Sequence changes in a minibinder against bacterial inosine-5'-monophosphate dehydrogenase

The target was bacterial inosine-5'-monophosphate dehydrogenase, represented by this sequence: MKQRVPVSQIMSKELITLNPKQSLYEAEKLFKKNNIRHIPVVENLKLLGMLSYSDLLKISYADVDDSDEAEDTSVSTVMYDMFSIPQIMTKAPLTVNTETTIKEVVEILAQQSFHSIPVVDHDEIKGIVTTTDILNYLLEQY

The starting minibinder had this sequence: MSEEERKFIREILEALKKLNEQGNDPVVIPVLLVIIDILDNPDDDDDDFFLLQFLLKAFKKKLQ

Co-folded model of the target and the binder:
């Protein structure tokens, strides 16, 4: 029952995370540097929330002009100074536990149209599981 | 599961991997769910297997 293996066996343990006191500017850099769309917000191993790139876009659109701005001092960075990560993040993100099976993870991903889910144990983040992790694992089995 | 079915499943998984690498393709996760259901119930009815064959044809067209 290779699809019933606990997610903890395949998940990514090297996490890209944000601290709740980091700036939205730092968050944007992580999204772009790593080409990712969701980052767990973590403090002292506790998962506090999930920040999405779309959360950043929502606060930026009110001040965006149509010109292409090449400088780091764009109007959108002004909005980043006005808000904090905890103010805009999803505070009750969907998670799975370390004993959740790969099959159960796929079922959840299908319901939510997600490509990654934080793996927690007693509110402590242990890893993140991605669609890529699941596909790579299954290809090794078949 | 027969060797032929195993090769078919691998072919679909490889196609899903390519689509997933191209971005957030909306069909990857639903097809992965069908594959998981087939693997969990290999003696289930043929509707799941037929659906996979239909989707694989669509994937080959999309990947072209």
């Amino acid at each position: 029952m290779k699809q019933r293996v606990p997610v903890s066996q395949i998940m990514s343990k090297e996490l890209i995370t944000l601290n709740p006191k980091q700036s939205l500017y730092e968050a944007e850099k992580l999204f772009k540097k790593n080409n990712i769309r969701h980052i767990p917000v973590v403090e002292n191993l506790k998962l506090l929330g999930m920040l999405s790139y779309s959360d950043l876009l929502k606060i930026s659109y009110a001040d965006v002009d149509d010109s292409d701005e090449a400088e780091d001092t764009s109007v959108s960075t002004v909005m980043y100074d006005m808000f904090s990560i905890p103010q805009i993040m999803t505070k009750a993100p969907l998670t799975v536990n370390t004993e959740t099976t790969i099959k159960e993870v796929v079922e959840i991903l299908a319901q939510q149209s997600f490509h990654s889910i934080p793996v927690v144990d007693h509110d402590e983040i242990k890893g993140i599981v991605t669609t890529t992790d699941i596909l790579n694992y299954l290809l090794e089995q078949y | 599961m027969s060797e032929e079915e195993r090769k078919f499943i691998r072919e679909i998984l490889e196609a899903l991997k390519k689509l997933n690498e191209q971005g957030n393709d909306p069909v990857v996760i639903p097809v992965l769910l069908v594959i998981i259901d087939i693997l969990d119930n290999p003696d289930d009815d043929d509707d799941d297997f037929f659906l996979l064959q239909f989707l694989l044809k669509a994937f080959k067209k999309k990947l072209q």

All structures and binding outcomes described here were computed, not measured.

The change M1F was predicted to destabilize the complex with the target. Met1, in the binder's N-terminal loop, had rested against target Tyr142, whereas phenylalanine found no steady partner. A new contact between binder Glu14 and target Leu139 apparently did not compensate, and the starting design remained the incumbent.

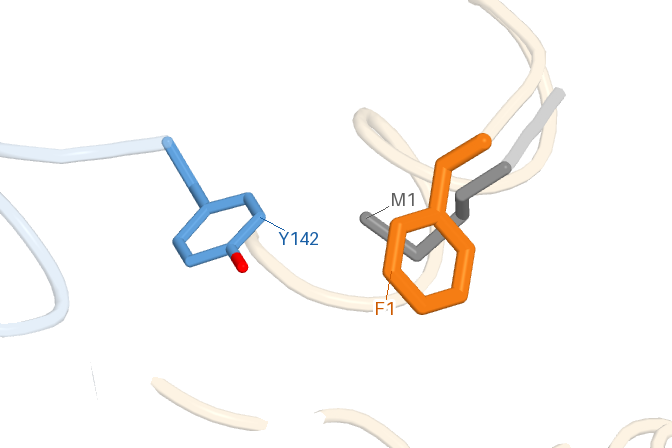
M1F beside target Tyr142, with the old side chain in gray, the new one in orange and the target in blue. Here and below, any dashes link polar atoms that lie close in one sampled model; some don't hold up in repeat predictions, and the text doesn't count them.

Compared with the incumbent, the design carrying L32E showed a large loss of predicted affinity. Leu32, in binder helix 2, had packed against target Val106 and Leu135; with glutamate there, the binder could not be placed reliably on the target. The cost of burying a carboxylate among hydrocarbon side chains was a likely cause, and the change was discarded.

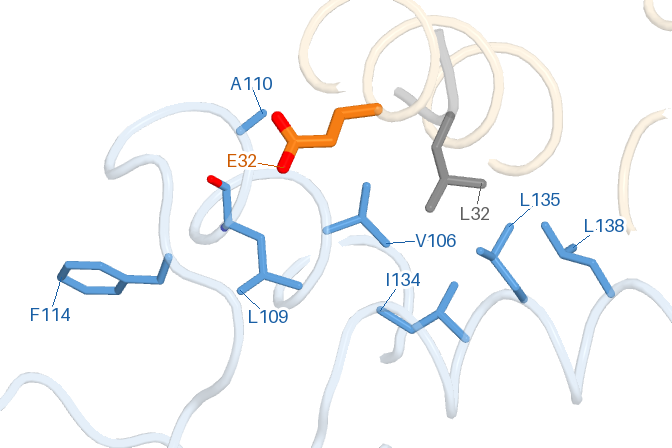
L32E among target residues including Val106, Leu109, Ile134, Leu135 and Leu138.

With N20W on the binder, predicted binding rose above that of the incumbent. Asn20, in helix 1, had contacted target Thr131 and Leu135 and formed a hydrogen bond with Thr132. Tryptophan preserved these interactions and also reached target His115, probably helping because its indole combines a broad packing surface with a hydrogen-bond donor. N20W was carried forward.

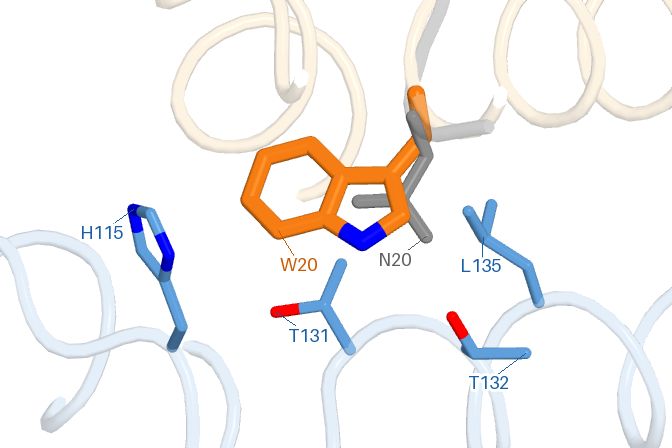
N20W with target His115, Thr131, Thr132 and Leu135.

In modelled binding, the I29E/I36F design was improved. Both changes lay in binder helix 2. Glu29 kept the isoleucine's packing against target Leu109 and Ala110, extended it to Thr131, and added hydrogen bonds to His115 and Thr131. Phe36 retained target Gln3, Lys103 and Val106 while reaching the nonpolar Ile102 and Leu138. Nearby, binder Val28 gained contact with target Leu135 as binder Leu16 lost it. New polar bonds, fuller hydrophobic packing or both could have accounted for the gain, and the pair joined N20W in the incumbent.

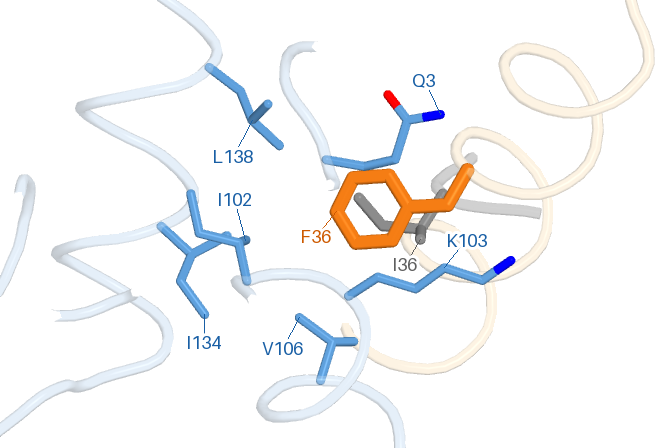
I36F with target Gln3, Ile102, Lys103, Val106, Ile134 and Leu138.

Carrying R10E, the binder was expected to attach less firmly. Arg10, in helix 1, had lain against target Tyr142 and donated hydrogen bonds to the backbone of Leu139 and Tyr142. Glutamate kept only the packing, and its inability to donate to backbone carbonyls plausibly explained the decline. Arginine was retained.

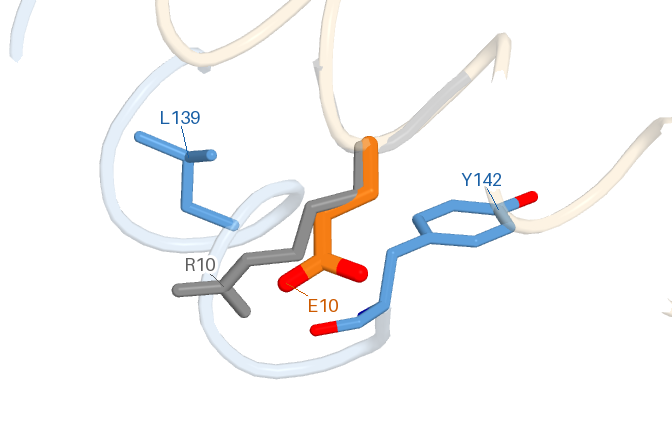
R10E with target Leu139 and Tyr142.

The changes L33V/F50K were predicted to leave the stability of the complex about the same. In binder helix 2, Val33 touched target Val106 and Glu107 as leucine had, suggesting that a smaller aliphatic group sufficed. Position 50, in binder helix 3, had no lasting contact with the target as either residue. Neither change was kept.

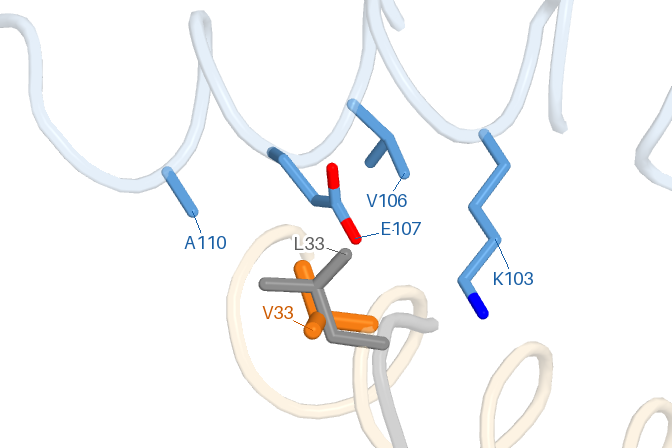
L33V with target Lys103, Val106, Glu107 and Ala110.

Relative to the incumbent, the L32N design showed a steep loss of computed affinity. No dependable bound arrangement emerged. Asparagine is uncharged and near leucine in size, so this result, together with L32E, suggested that polarity itself was poorly tolerated against target Val106 and Leu135. The binder kept Leu32.

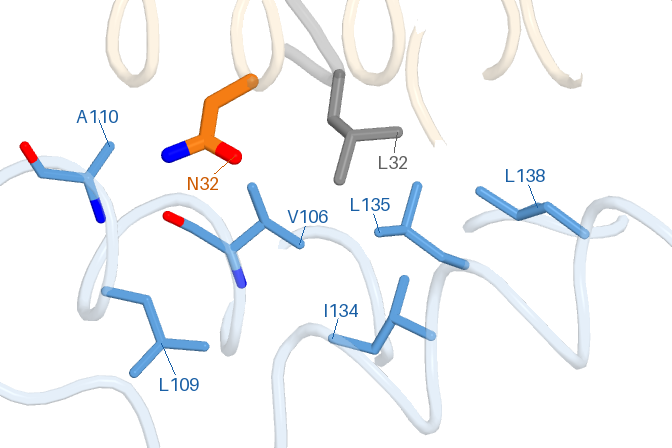
L32N laid onto the incumbent's pose, with target residues including Val106, Leu135 and Leu138.

With L13K on the binder, predicted binding fell far below that of the incumbent. Leu13, in helix 1, had nestled against target Leu138, Leu139 and Tyr142, and the lysine design could not be positioned with confidence. This largely nonpolar patch probably offered little compensation for stripping water from a charged amine. The change was rejected.

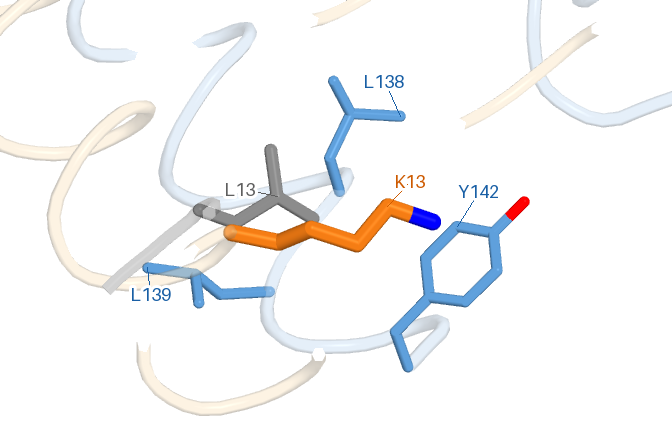
L13K superimposed on the incumbent's pose, with target Leu138, Leu139 and Tyr142.

In computed binding, the L13N design was severely impaired. Its placement on the target was likewise uncertain, and it was set aside. Since a short neutral amide and a long charged side chain both fared badly, the binder appeared to depend on nonpolar packing against target Leu138, Leu139 and Tyr142.

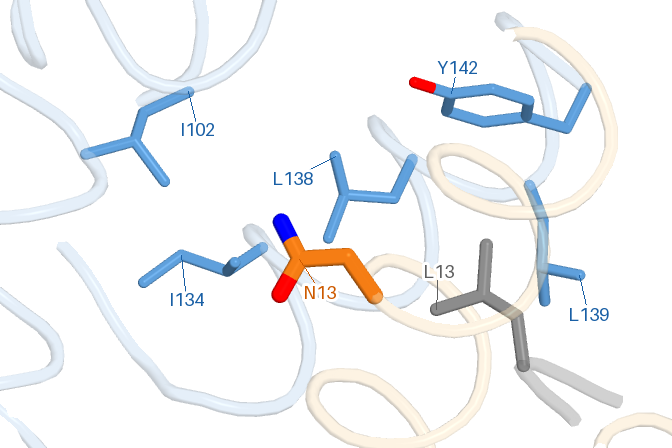
L13N laid onto the incumbent's pose, with target Ile102, Ile134, Leu138, Leu139 and Tyr142.

Carrying R10H/D40E, the binder was expected to attach about as firmly as the incumbent. His10 kept the packing and backbone hydrogen bond with target Tyr142 but lost the bond to Leu139. In binder helix 2, Asp40 had formed a hydrogen bond with target Gln3 and salt bridges with Arg4 and Lys103; Glu40 lay against target Gln3 and Lys103 and bridged only to the lysine. Preserving a donor at position 10 and an acid at position 40 may have been enough. The incumbent stood.

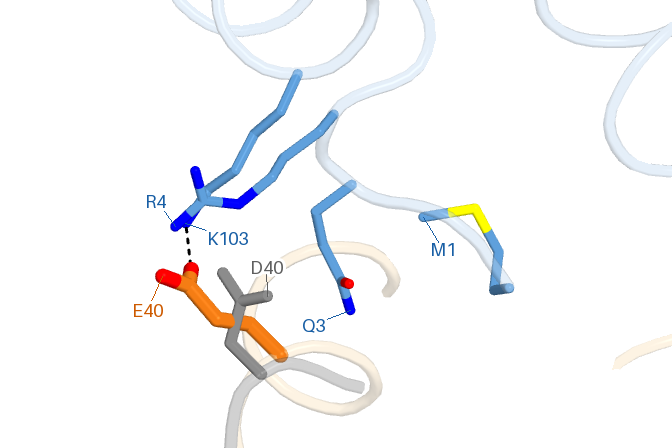
D40E with target Met1, Gln3, Arg4 and Lys103.

The change L39E left the predicted stability of the complex essentially unaltered. Leu39, in binder helix 2, had contacted target Gln3 and Tyr142. Glutamate packed against target Met1 and Tyr142, hydrogen-bonded to the tyrosine, and bonded to Gln3 through its own backbone. However, binder Asp40 lost its salt bridge to target Arg4, and binder Leu32 lost touch with target Val106. Gains and losses may have cancelled, and the change was not adopted.

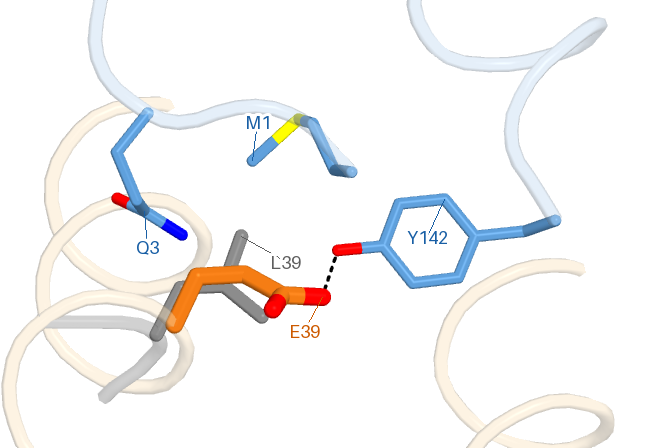
L39E with target Met1, Gln3 and Tyr142.

Compared with the incumbent, the E14F design showed no appreciable shift in predicted affinity. Glu14, in binder helix 1, only grazed target Leu139, and phenylalanine did no more. The position seemed too peripheral for added hydrophobic bulk to matter, and glutamate stayed.

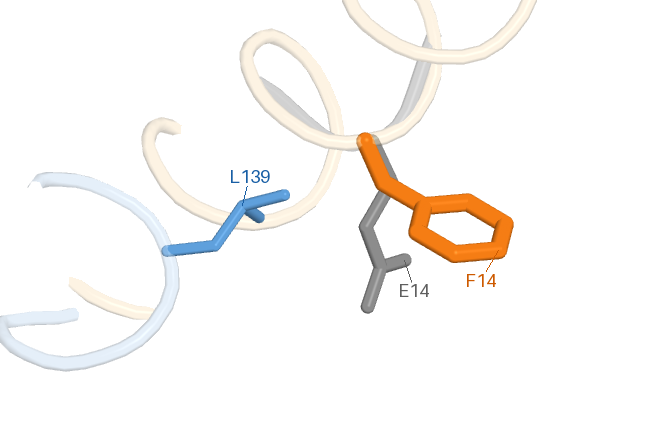
E14F with target Leu139.

With W20I on the binder, modelled binding dropped below that of the incumbent. Isoleucine still met target Thr131 and Leu135 but gave up the His115 contact and the hydrogen bond to Thr132. Other packing shifted too, including a loss of contact between binder Leu13 and target Tyr142. Hydrophobicity alone apparently could not replace the indole's reach and polar NH, so Trp20 was retained.

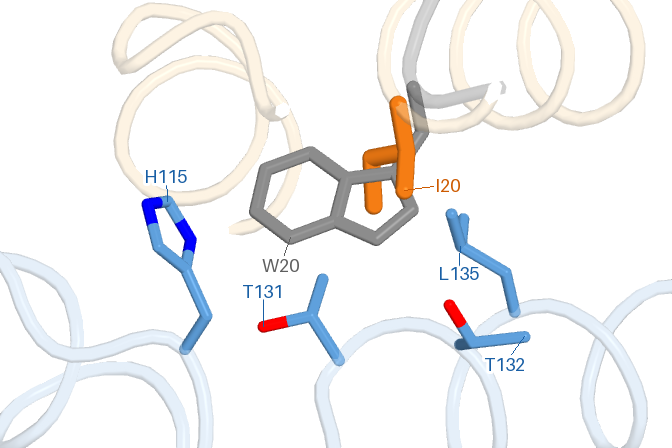
W20I with target His115, Thr131, Thr132 and Leu135.

In predicted binding, the L32G/F36Y design was greatly impaired, and no reliable complex was obtained. Glycine removed the side chain that had met target Val106 and Leu135 and may have loosened binder helix 2. Tyrosine added a hydroxyl to a ring that had touched target Ile102 and Leu138. The earlier sensitivity of position 32 made glycine a plausible cause, but the effects were not separated. Both changes were dropped.

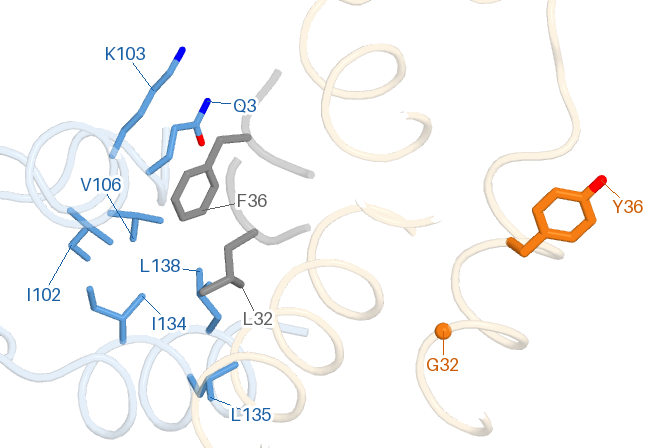
L32G/F36Y laid onto the incumbent's pose, with target residues including Ile102, Val106, Leu135 and Leu138.

Carrying L32M/D40T, the binder was expected to hold the target less firmly. Met32 kept the leucine's partners and also reached target Thr131, Ile134 and Leu138. Binder Thr40 touched target Gln3 and made a backbone hydrogen bond with it, but the salt bridges to Arg4 and Lys103 disappeared. Lost charge pairing may have outweighed the wider packing, although a cost from the flexible methionine could not be excluded. The pair was not carried forward.

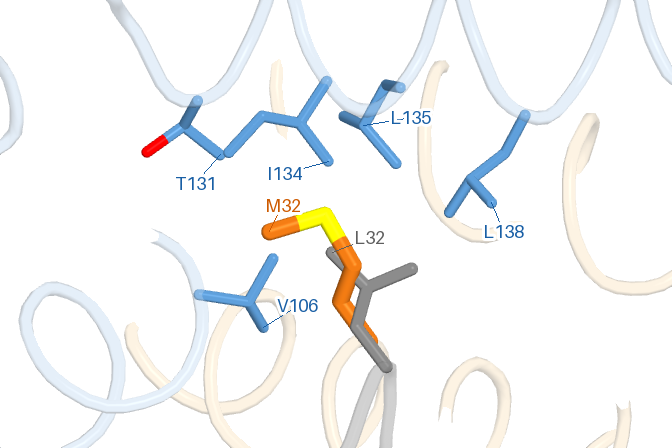
L32M with target Val106, Thr131, Ile134, Leu135 and Leu138.

The change L16R was predicted to destabilize the complex severely. Leu16, in binder helix 1, only brushed target Leu135 in the incumbent, yet the arginine design had no well-defined binding mode. The contacts did not explain so large an effect; a bulky charge might have disturbed the binder's own helix packing or the adjacent nonpolar interface. Leucine was kept.

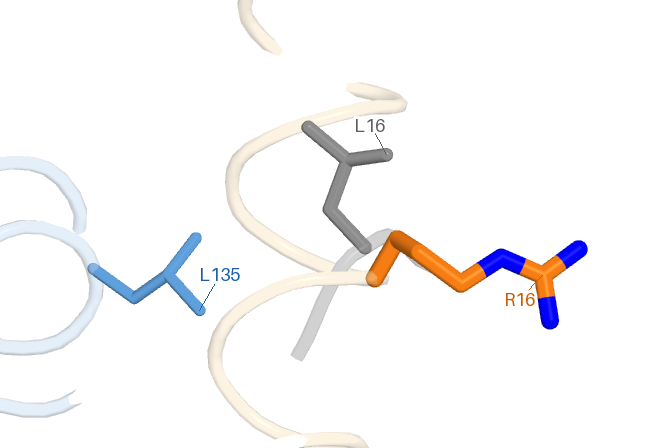
L16R superimposed on the incumbent's pose, with target Leu135.

The best design overall carried N20W/I29E/I36F and had a confidently modelled interface, with better predicted binding than the start. Its sequence was: MSEEERKFIREILEALKKLWEQGNDPVVEPVLLVIFDILDNPDDDDDDFFLLQFLLKAFKKKLQ

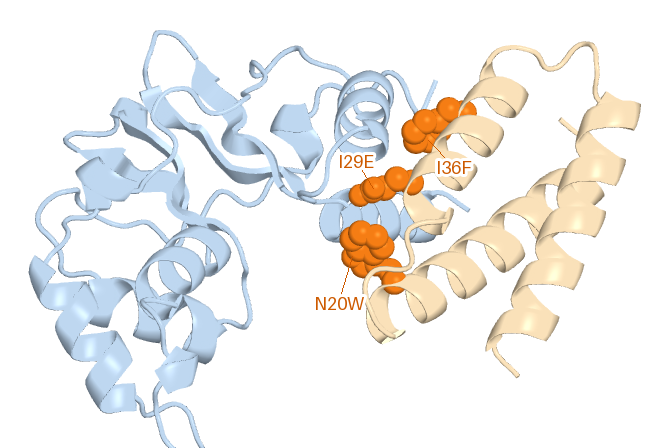
The whole final complex, with the target in pale blue, the binder in pale orange and the N20W/I29E/I36F side chains as orange spheres.

The predictions favored a binder whose helices 1 and 2 presented a nonpolar center: Leu13 against target Leu138, Leu139 and Tyr142, and Leu32 against target Val106 and Leu135. Binder position 20 did best with a large aromatic side chain able to reach target His115 and hydrogen-bond to Thr132. Glutamate at 29, bonding to target His115 and Thr131, and phenylalanine at 36, reaching target Ile102 and Leu138, were favored as a pair. Around this center, the predictions supported a hydrogen-bond donor at 10 for the target's backbone at Tyr142 and, less certainly, an acid at 40 facing target Lys103.

Binder positions 14, 33, 39 and 50 tolerated the changes tried without predicted benefit. The computed outcomes argued most strongly against polar or charged residues at 13 and 32, arginine at 16 and the L32G/F36Y pair, and also against phenylalanine at 1, glutamate at 10, isoleucine at 20 and the L32M/D40T pair.